# Redesigning a minibinder for a Streptomyces acyl-CoA thioester hydrolase

Our target is an acyl-CoA thioester hydrolase from Streptomyces.

Here is its sequence: MTRLPLFHSTVRPEWIDYNGHMSEAFYVLVFGHATDALMDETGLGSGYRESTGCSLYTVESHIRFLQDVPDTAHLAVRTRVLGAAVRKAHFAHEMYLVSDPASEPASAAAPVATTELLAVHVDQRAGRAAAFPDAVRRRFTELTEPAPVWAGRSIAAVA

And here is our starting minibinder: RKFDFGKDNEPYELDIRRYKDKDGKWVTDLKMYFDPENEEQEKYFKERFPEMAKILAEISGIEKFFLYPEDRSFFKQ

Predicted complex (target, then binder):
Amino acid sequence: MTRLPLFHSTVRPEWIDYNGHMSEAFYVLVFGHATDALMDETGLGSGYRESTGCSLYTVESHIRFLQDVPDTAHLAVRTRVLGAAVRKAHFAHEMYLVSDPASEPASAAAPVATTELLAVHVDQRAGRAAAFPDAVRRRFTELTEPAPVWAGRSIAAVA
Amino acid sequence: RKFDFGKDNEPYELDIRRYKDKDGKWVTDLKMYFDPENEEQEKYFKERFPEMAKILAEISGIEKFFLYPEDRSFFKQ
């Protein structure tokens, strides 16, 4: 039983709007990087894409913006696999402020943003959905955990 | 705080959907949810939504996208 590592990111000056807070687009970027980290952990990283022409495409995301992120902040993103089917997977990310680039969120911390997303495994050359390799699907099954109470409002569970 | 508009601290939300159109090109729909009875929230989102969508298109390599505000009536209870 292994859990996904946290994804860490530090806010860059370019991400900060004129009010001194991270712009909404860059919350989405950080979540995208967390999804890239998930792909690396499940055998769907850049080497897989280069050798097979297949990739994981996020086709639906539902983002909640809960708290401002100031400049120079350090972020940690917790990723949860909520389910996987033959060609698609359901994930969630929770973004937290942390005190340094490698620390974990405090146990009572609330996320500054959340996302729930649906991704499809796509054969890019054929232009259509393709089945996950068996090893990848087993890995998703091993990682699957119950959905948080805030999930499932906009994205249907996958079986 | 820019996400706190003086009410029950209702978060604002963004849906992103990607699908292929009839010509086989990837399209991204962005739908921003706001409370239609909160004029300050509506103004804020309308002012920021086009720039946010432009930045998202740049960082995601999206060739085609649609923008629209969304009624948050399902939160109005």

Every structure and binding effect we discuss is computed, and none is measured.

## Round 1: S60->F

With S60->F, the binder's predicted association with the target improves. Position 60 sits on the binder's first helix, where serine makes no lasting contact. Phenylalanine reaches target V28 and L29, and covering those greasy side chains with a large ring probably explains the gain. This becomes our baseline.

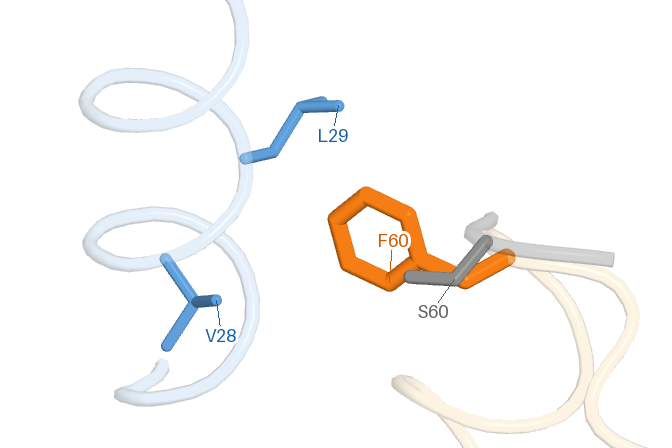
Here is S60->F beside target V28 and L29, with the old side chain gray, the new one orange and target residues blue. Here and below, any dashes link polar atoms that lie close in one sampled model; some don't hold up in repeat predictions, and the text doesn't count them.

## Round 2: R18->Y and F75->S

We compare the variant carrying R18->Y and F75->S with the baseline, and its predicted binding is worse. On the binder's first strand, tyrosine keeps arginine's backbone hydrogen bond to target V59 and adds packing against T58 and V59. On the fourth strand, serine gives up phenylalanine's contact with target H62.

Elsewhere, binder I16 gains target V28, but binder K2 loses its links to target D17 and M22, and binder Y44 loses its hydrogen bond to target E24. Either mutation could be responsible, and we keep neither.

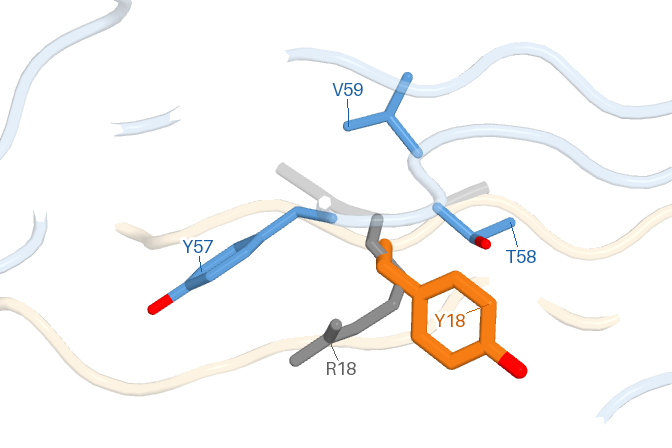
This is R18->Y near target Y57, T58 and V59.

## Round 3: P11->G and R18->Y

Introduced together, P11->G and R18->Y lower the predicted affinity. The tyrosine makes the same contacts as last time. In the loop before the first strand, binder P11 rests against target R64 and L66, whereas glycine only grazes F65 and may loosen the loop. A new salt bridge from binder E13 to target R153 apparently cannot compensate.

Notice that both setbacks share R18->Y. That makes it a suspect, but neither round isolates it. The baseline stays.

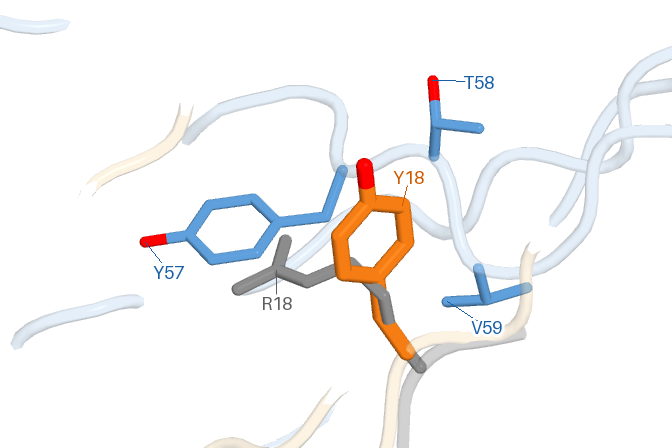
We see R18->Y with target Y57, T58 and V59.

## Round 4: F3->R and D15->Y

The prediction for F3->R with D15->Y is that the pair hurts binding. Binder F3, in the opening loop, lies against target E24, Y27 and the stretch from F65 to D68. Arginine loses Y27 but forms salt bridges with E24 and D68 and a backbone hydrogen bond with L66. Meanwhile, binder K2 lets go of target D17 and M22.

On the first strand, tyrosine at 15 touches target H62 and S154 but lacks aspartate's hydrogen bond to H62. We cannot divide the blame, though we see that extra salt bridges guarantee nothing. Both mutations are dropped.

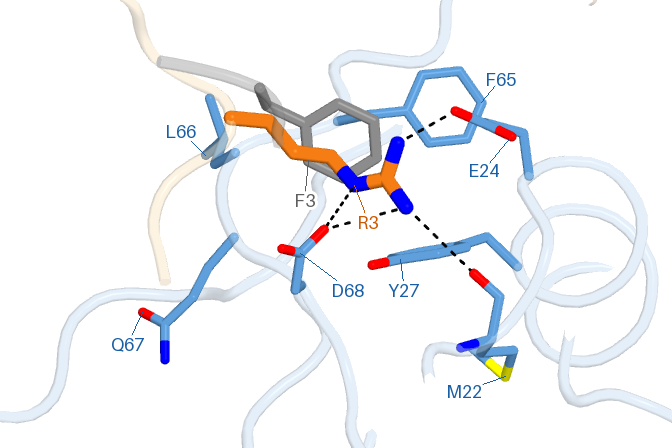
Around F3->R we see target residues including E24, Y27, F65 and D68.

## Round 5: M52->I

With M52->I, the modelled association seems to hold. Methionine on the binder's first helix touches target E24 and A25, while isoleucine reaches only E24. A shorter, branched hydrophobic side chain apparently serves about as well, and the baseline keeps methionine.

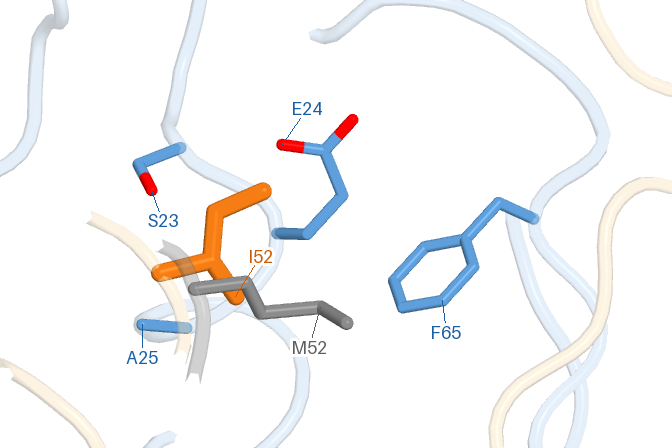
Here M52->I appears with target S23, E24, A25 and F65.

## Round 6: M52->R

Set against the baseline, the M52->R variant is predicted to bind far worse. It has no reliable placement on the target, so we cannot describe new contacts. You might expect arginine to suit the acidic target E24, but the spot beside E24 and A25 may need nonpolar packing, which both methionine and isoleucine supply. Methionine stays.

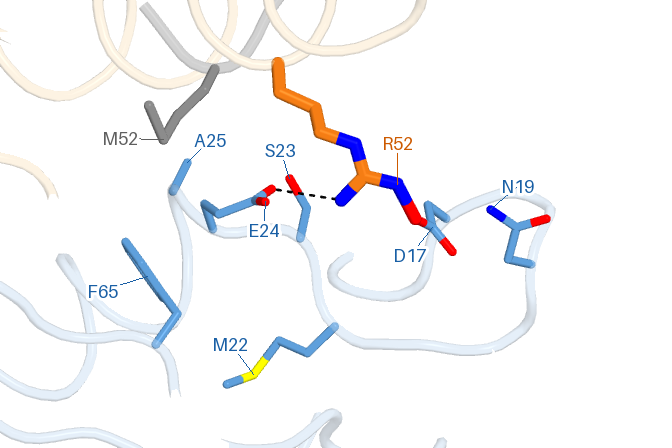
This view shows M52->R with target residues including D17, E24, A25 and F65.

## Round 7: R1->I and R17->F

Placed in the binder, R1->I and R17->F leave the computed affinity about the same. At the binder's tip, isoleucine loses arginine's hydrogen bond to the backbone of target L66 and its contact with Q67. Binder K2 and F3 shed contacts too. On the first strand, phenylalanine at 17 settles against target E60 and H62, where arginine only brushes the surface. The changes may cancel, or both may matter little. Neither is kept.

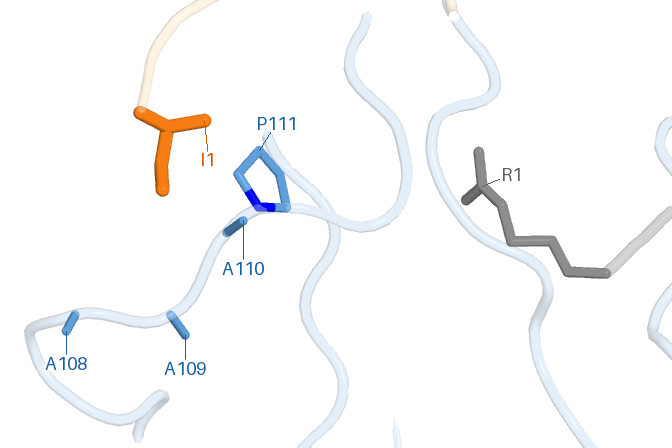
Here is R1->I with target A108, A109, A110 and P111, the old binder overlaid on the new pose.

## Round 8: F3->N

Our reading of F3->N is that it seems not to matter for predicted binding. Yet the small, polar asparagine keeps none of the ring's contacts with target E24, Y27 and F65 through D68, and binder K2 again loses target D17 and M22. So this end of the binder probably contributes less than its many contacts suggest. The baseline is unchanged.

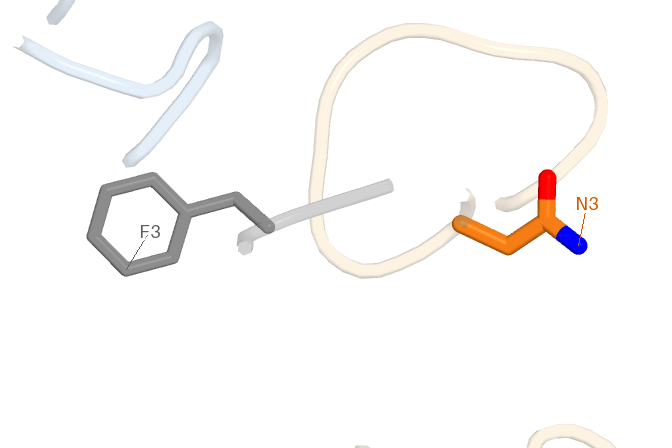
We see F3->N with the old binder overlaid on the new pose and no target residue near enough to draw.

## Round 9: L14->Q

With L14->Q, the predicted association deteriorates sharply, leaving no trustworthy bound arrangement. Binder L14, on the first strand, pairs its backbone with target I63 and lays its side chain against I63 and F65. Glutamine could in principle make the same backbone bond, so the likely trouble is a polar amide on a hydrophobic patch. We keep leucine.

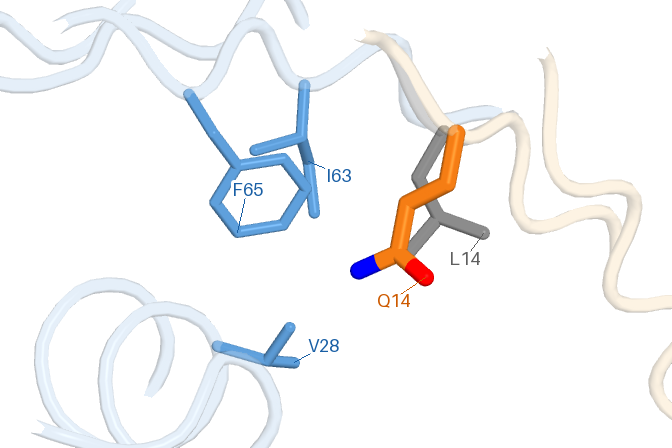
This is L14->Q beside target V28, I63 and F65.

## Round 10: F3->Y

Weighed against the baseline, the F3->Y variant has equivalent predicted binding. Tyrosine retains most of the ring's packing, loses target Y27 and adds a hydrogen bond to target E24, which also gains a salt bridge from binder K2. Again, this loop seems to have little influence. Phenylalanine remains.

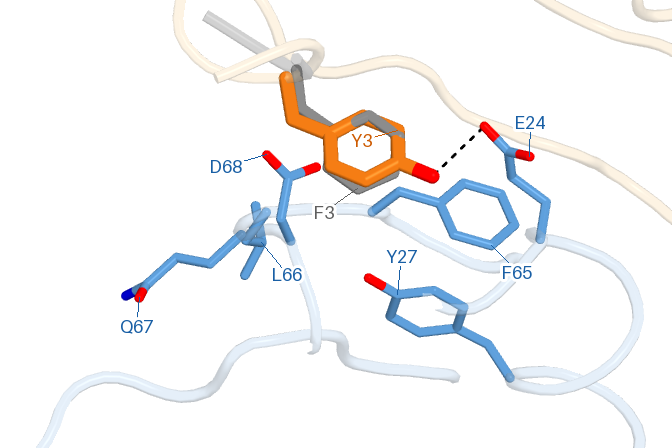
Here F3->Y sits among target E24, Y27 and F65 through D68.

## Round 11: L14->P

Introduced into the binder, L14->P severely compromises the expected affinity, and no dependable pose emerges. Proline lacks the amide hydrogen used in strand pairing, so it probably disturbs the link to target I63. Like glutamine, it is also a poor substitute for leucine's packing against target I63 and F65. The baseline stands.

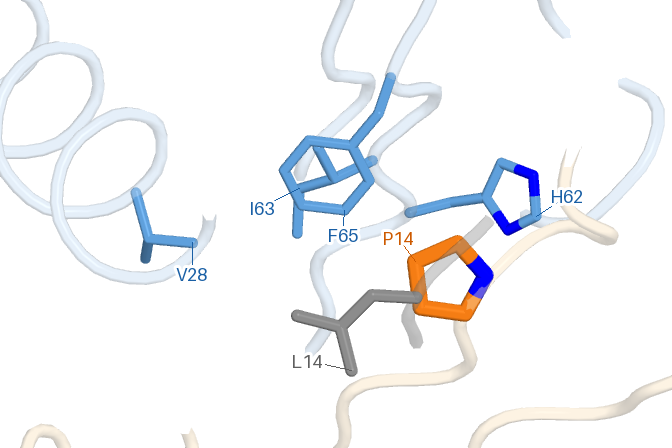
We see L14->P with target V28, H62, I63 and F65, the variant overlaid on the earlier design's pose.

## Round 12: F5->K and I59->L

The verdict on F5->K with I59->L is that they seem to help predicted binding. Neither residue at binder loop position 5 holds a contact with the target. On the first helix, isoleucine at 59 touches target F26 and L29, and leucine adds A25. Some contacts of binder K2 and F3 are lost.

Leucine's different branching may fit the target's hydrophobic helix better, but we cannot separate the two mutations. Both enter the baseline.

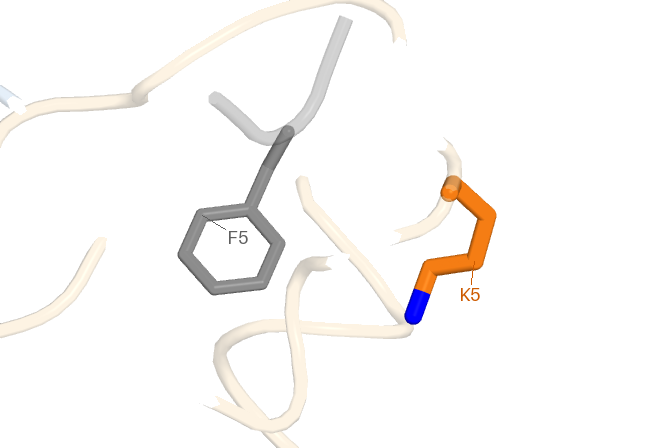
Here is F5->K, with the old binder superimposed on the new pose and no target residue close enough to show.

## Round 13: Y12->L

With Y12->L, the computed association improves. Just before the first strand, binder Y12 lies against target E24 and F65 and hydrogen bonds to E24. Leucine gives up E24 but keeps both the packing and a backbone hydrogen bond with F65. The binder also shifts, and its P11 gains contact with target R64.

Perhaps the smaller hydrophobic side chain lets the binder settle more comfortably, outweighing the lost bond. We carry leucine forward.

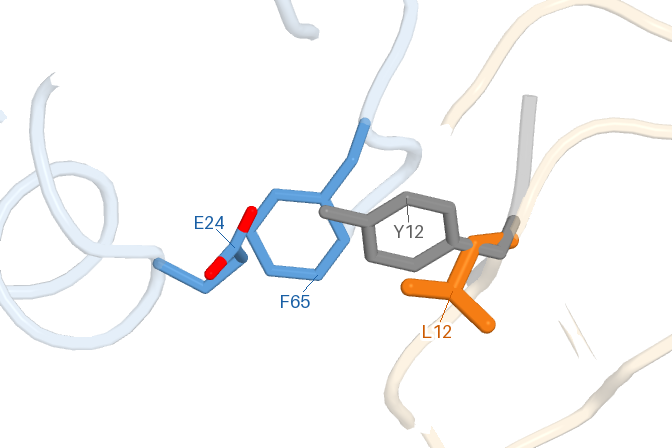
This view shows Y12->L with target E24 and F65.

## Round 14: I16->N

Next to the baseline, the I16->N variant is predicted to bind far worse, and its position on the target becomes uncertain. Binder I16, on the first strand, pairs its backbone with target S61 and presses against I63. Asparagine probably spoils that hydrophobic contact, much as glutamine seems to two positions earlier. Isoleucine stays.

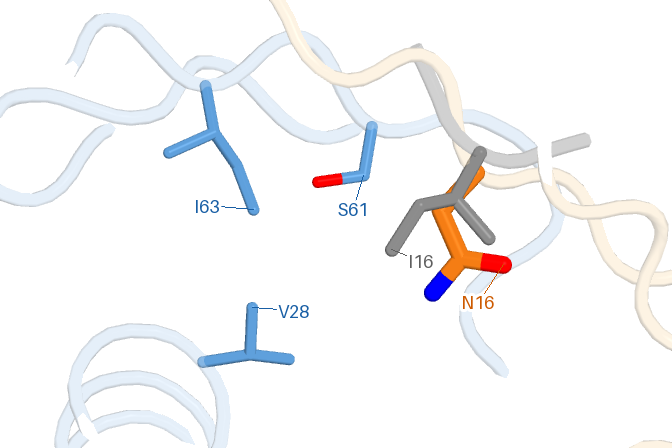
Here is I16->N near target V28, S61 and I63.

## Round 15: N9->I

Put into the binder, N9->I conserves the predicted affinity. Neither side chain at this loop position engages the target steadily, which may be why. Binder Y33 picks up target H62 without evident benefit, and we retain asparagine.

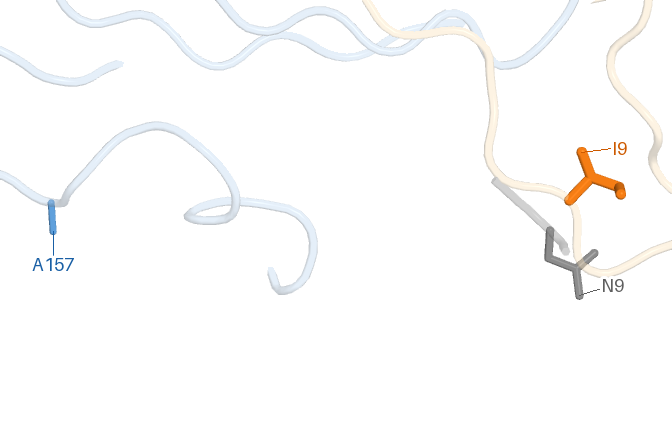
We see N9->I with target A157.

## Round 16: Y19->R and P50->R

The prediction for Y19->R with P50->R is that they help binding. Position 19 is on the binder's first strand and position 50 on its first helix, and neither has a lasting target contact before or after. Elsewhere, binder Y33 gains target H62, binder R48 trades a salt bridge with target D17 for packing against target Y18, and binder R18 loses a hydrogen bond to target Y57.

These contacts do not clearly explain the gain. Removing a proline might steady the helix, but that is conjecture. Both mutations join the baseline.

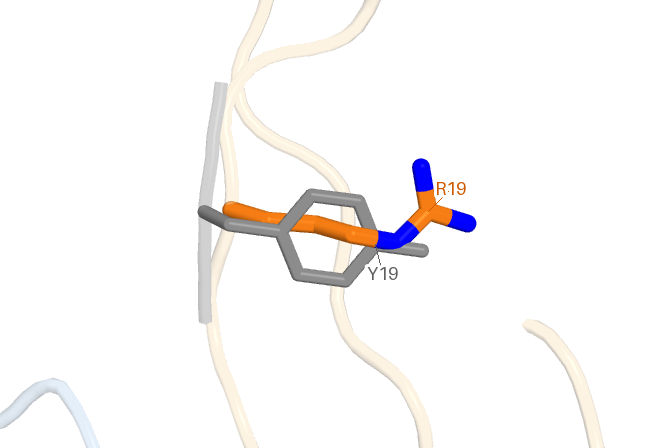
This is Y19->R, with no target residue near enough to appear.

## Round 17: F34->Y

With F34->Y, the modelled association seems to hold. Neither ring at this binder loop position keeps in touch with the target, so the added hydroxyl presumably has little to offer. The mutation is not kept.

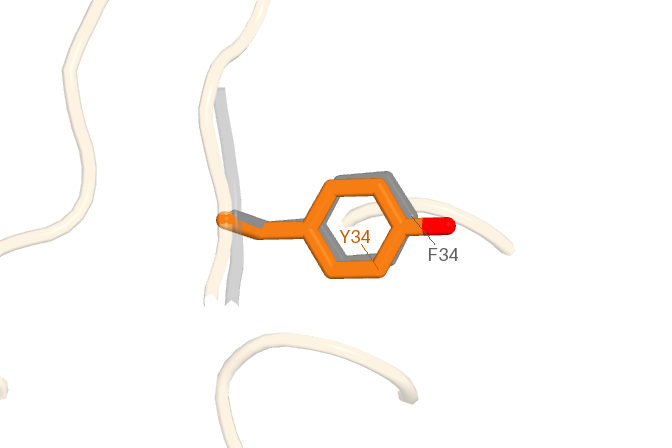
Here is F34->Y, with no target residue within drawing range.

## The design with F5->K, Y12->L, Y19->R, P50->R, I59->L and S60->F

Our best design is the baseline from round 16. It is predicted to bind far better than the starting design, and its interface is modelled with confidence.

Here is its sequence: RKFDKGKDNEPLELDIRRRKDKDGKWVTDLKMYFDPENEEQEKYFKERFREMAKILAELFGIEKFFLYPEDRSFFKQ

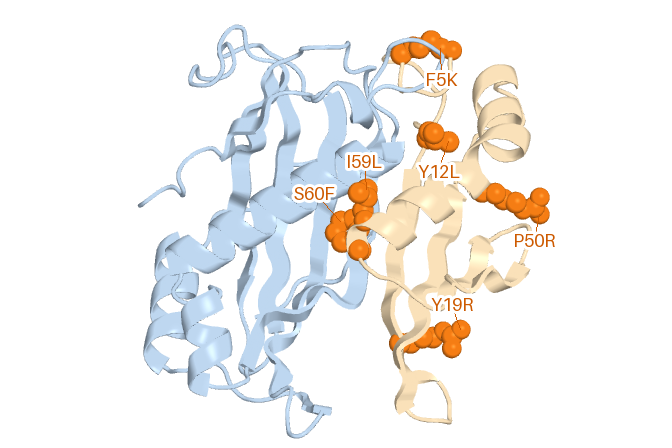
The whole final complex shows the target in pale blue, the binder in pale orange and the side chains that differ from the start as orange spheres.

So what does this target want? First, the predictions favor strand pairing, with the backbones of binder positions 12, 14, 16 and 18 bonded to target F65, I63, S61 and V59, respectively. They favor hydrophobic side chains over target I63 and F65: leucine rather than tyrosine at binder position 12, leucine at 14 and isoleucine at 16.

Second, they favor a nonpolar helix face against target E24, A25, F26, V28 and L29. On the binder, that means methionine or isoleucine at 52, the unchanged I55 and L56, and a large ring at 60. Leucine at 59 is favored only as part of a pair, as are the positive residues at 5, 19 and 50.

Binder positions 3, 9 and 34 tolerate the single mutations tried, and added polar contacts bring no dependable gain. What the predictions most strongly advise against in the binder is a polar side chain at 14 or 16, proline at 14, and arginine at 52.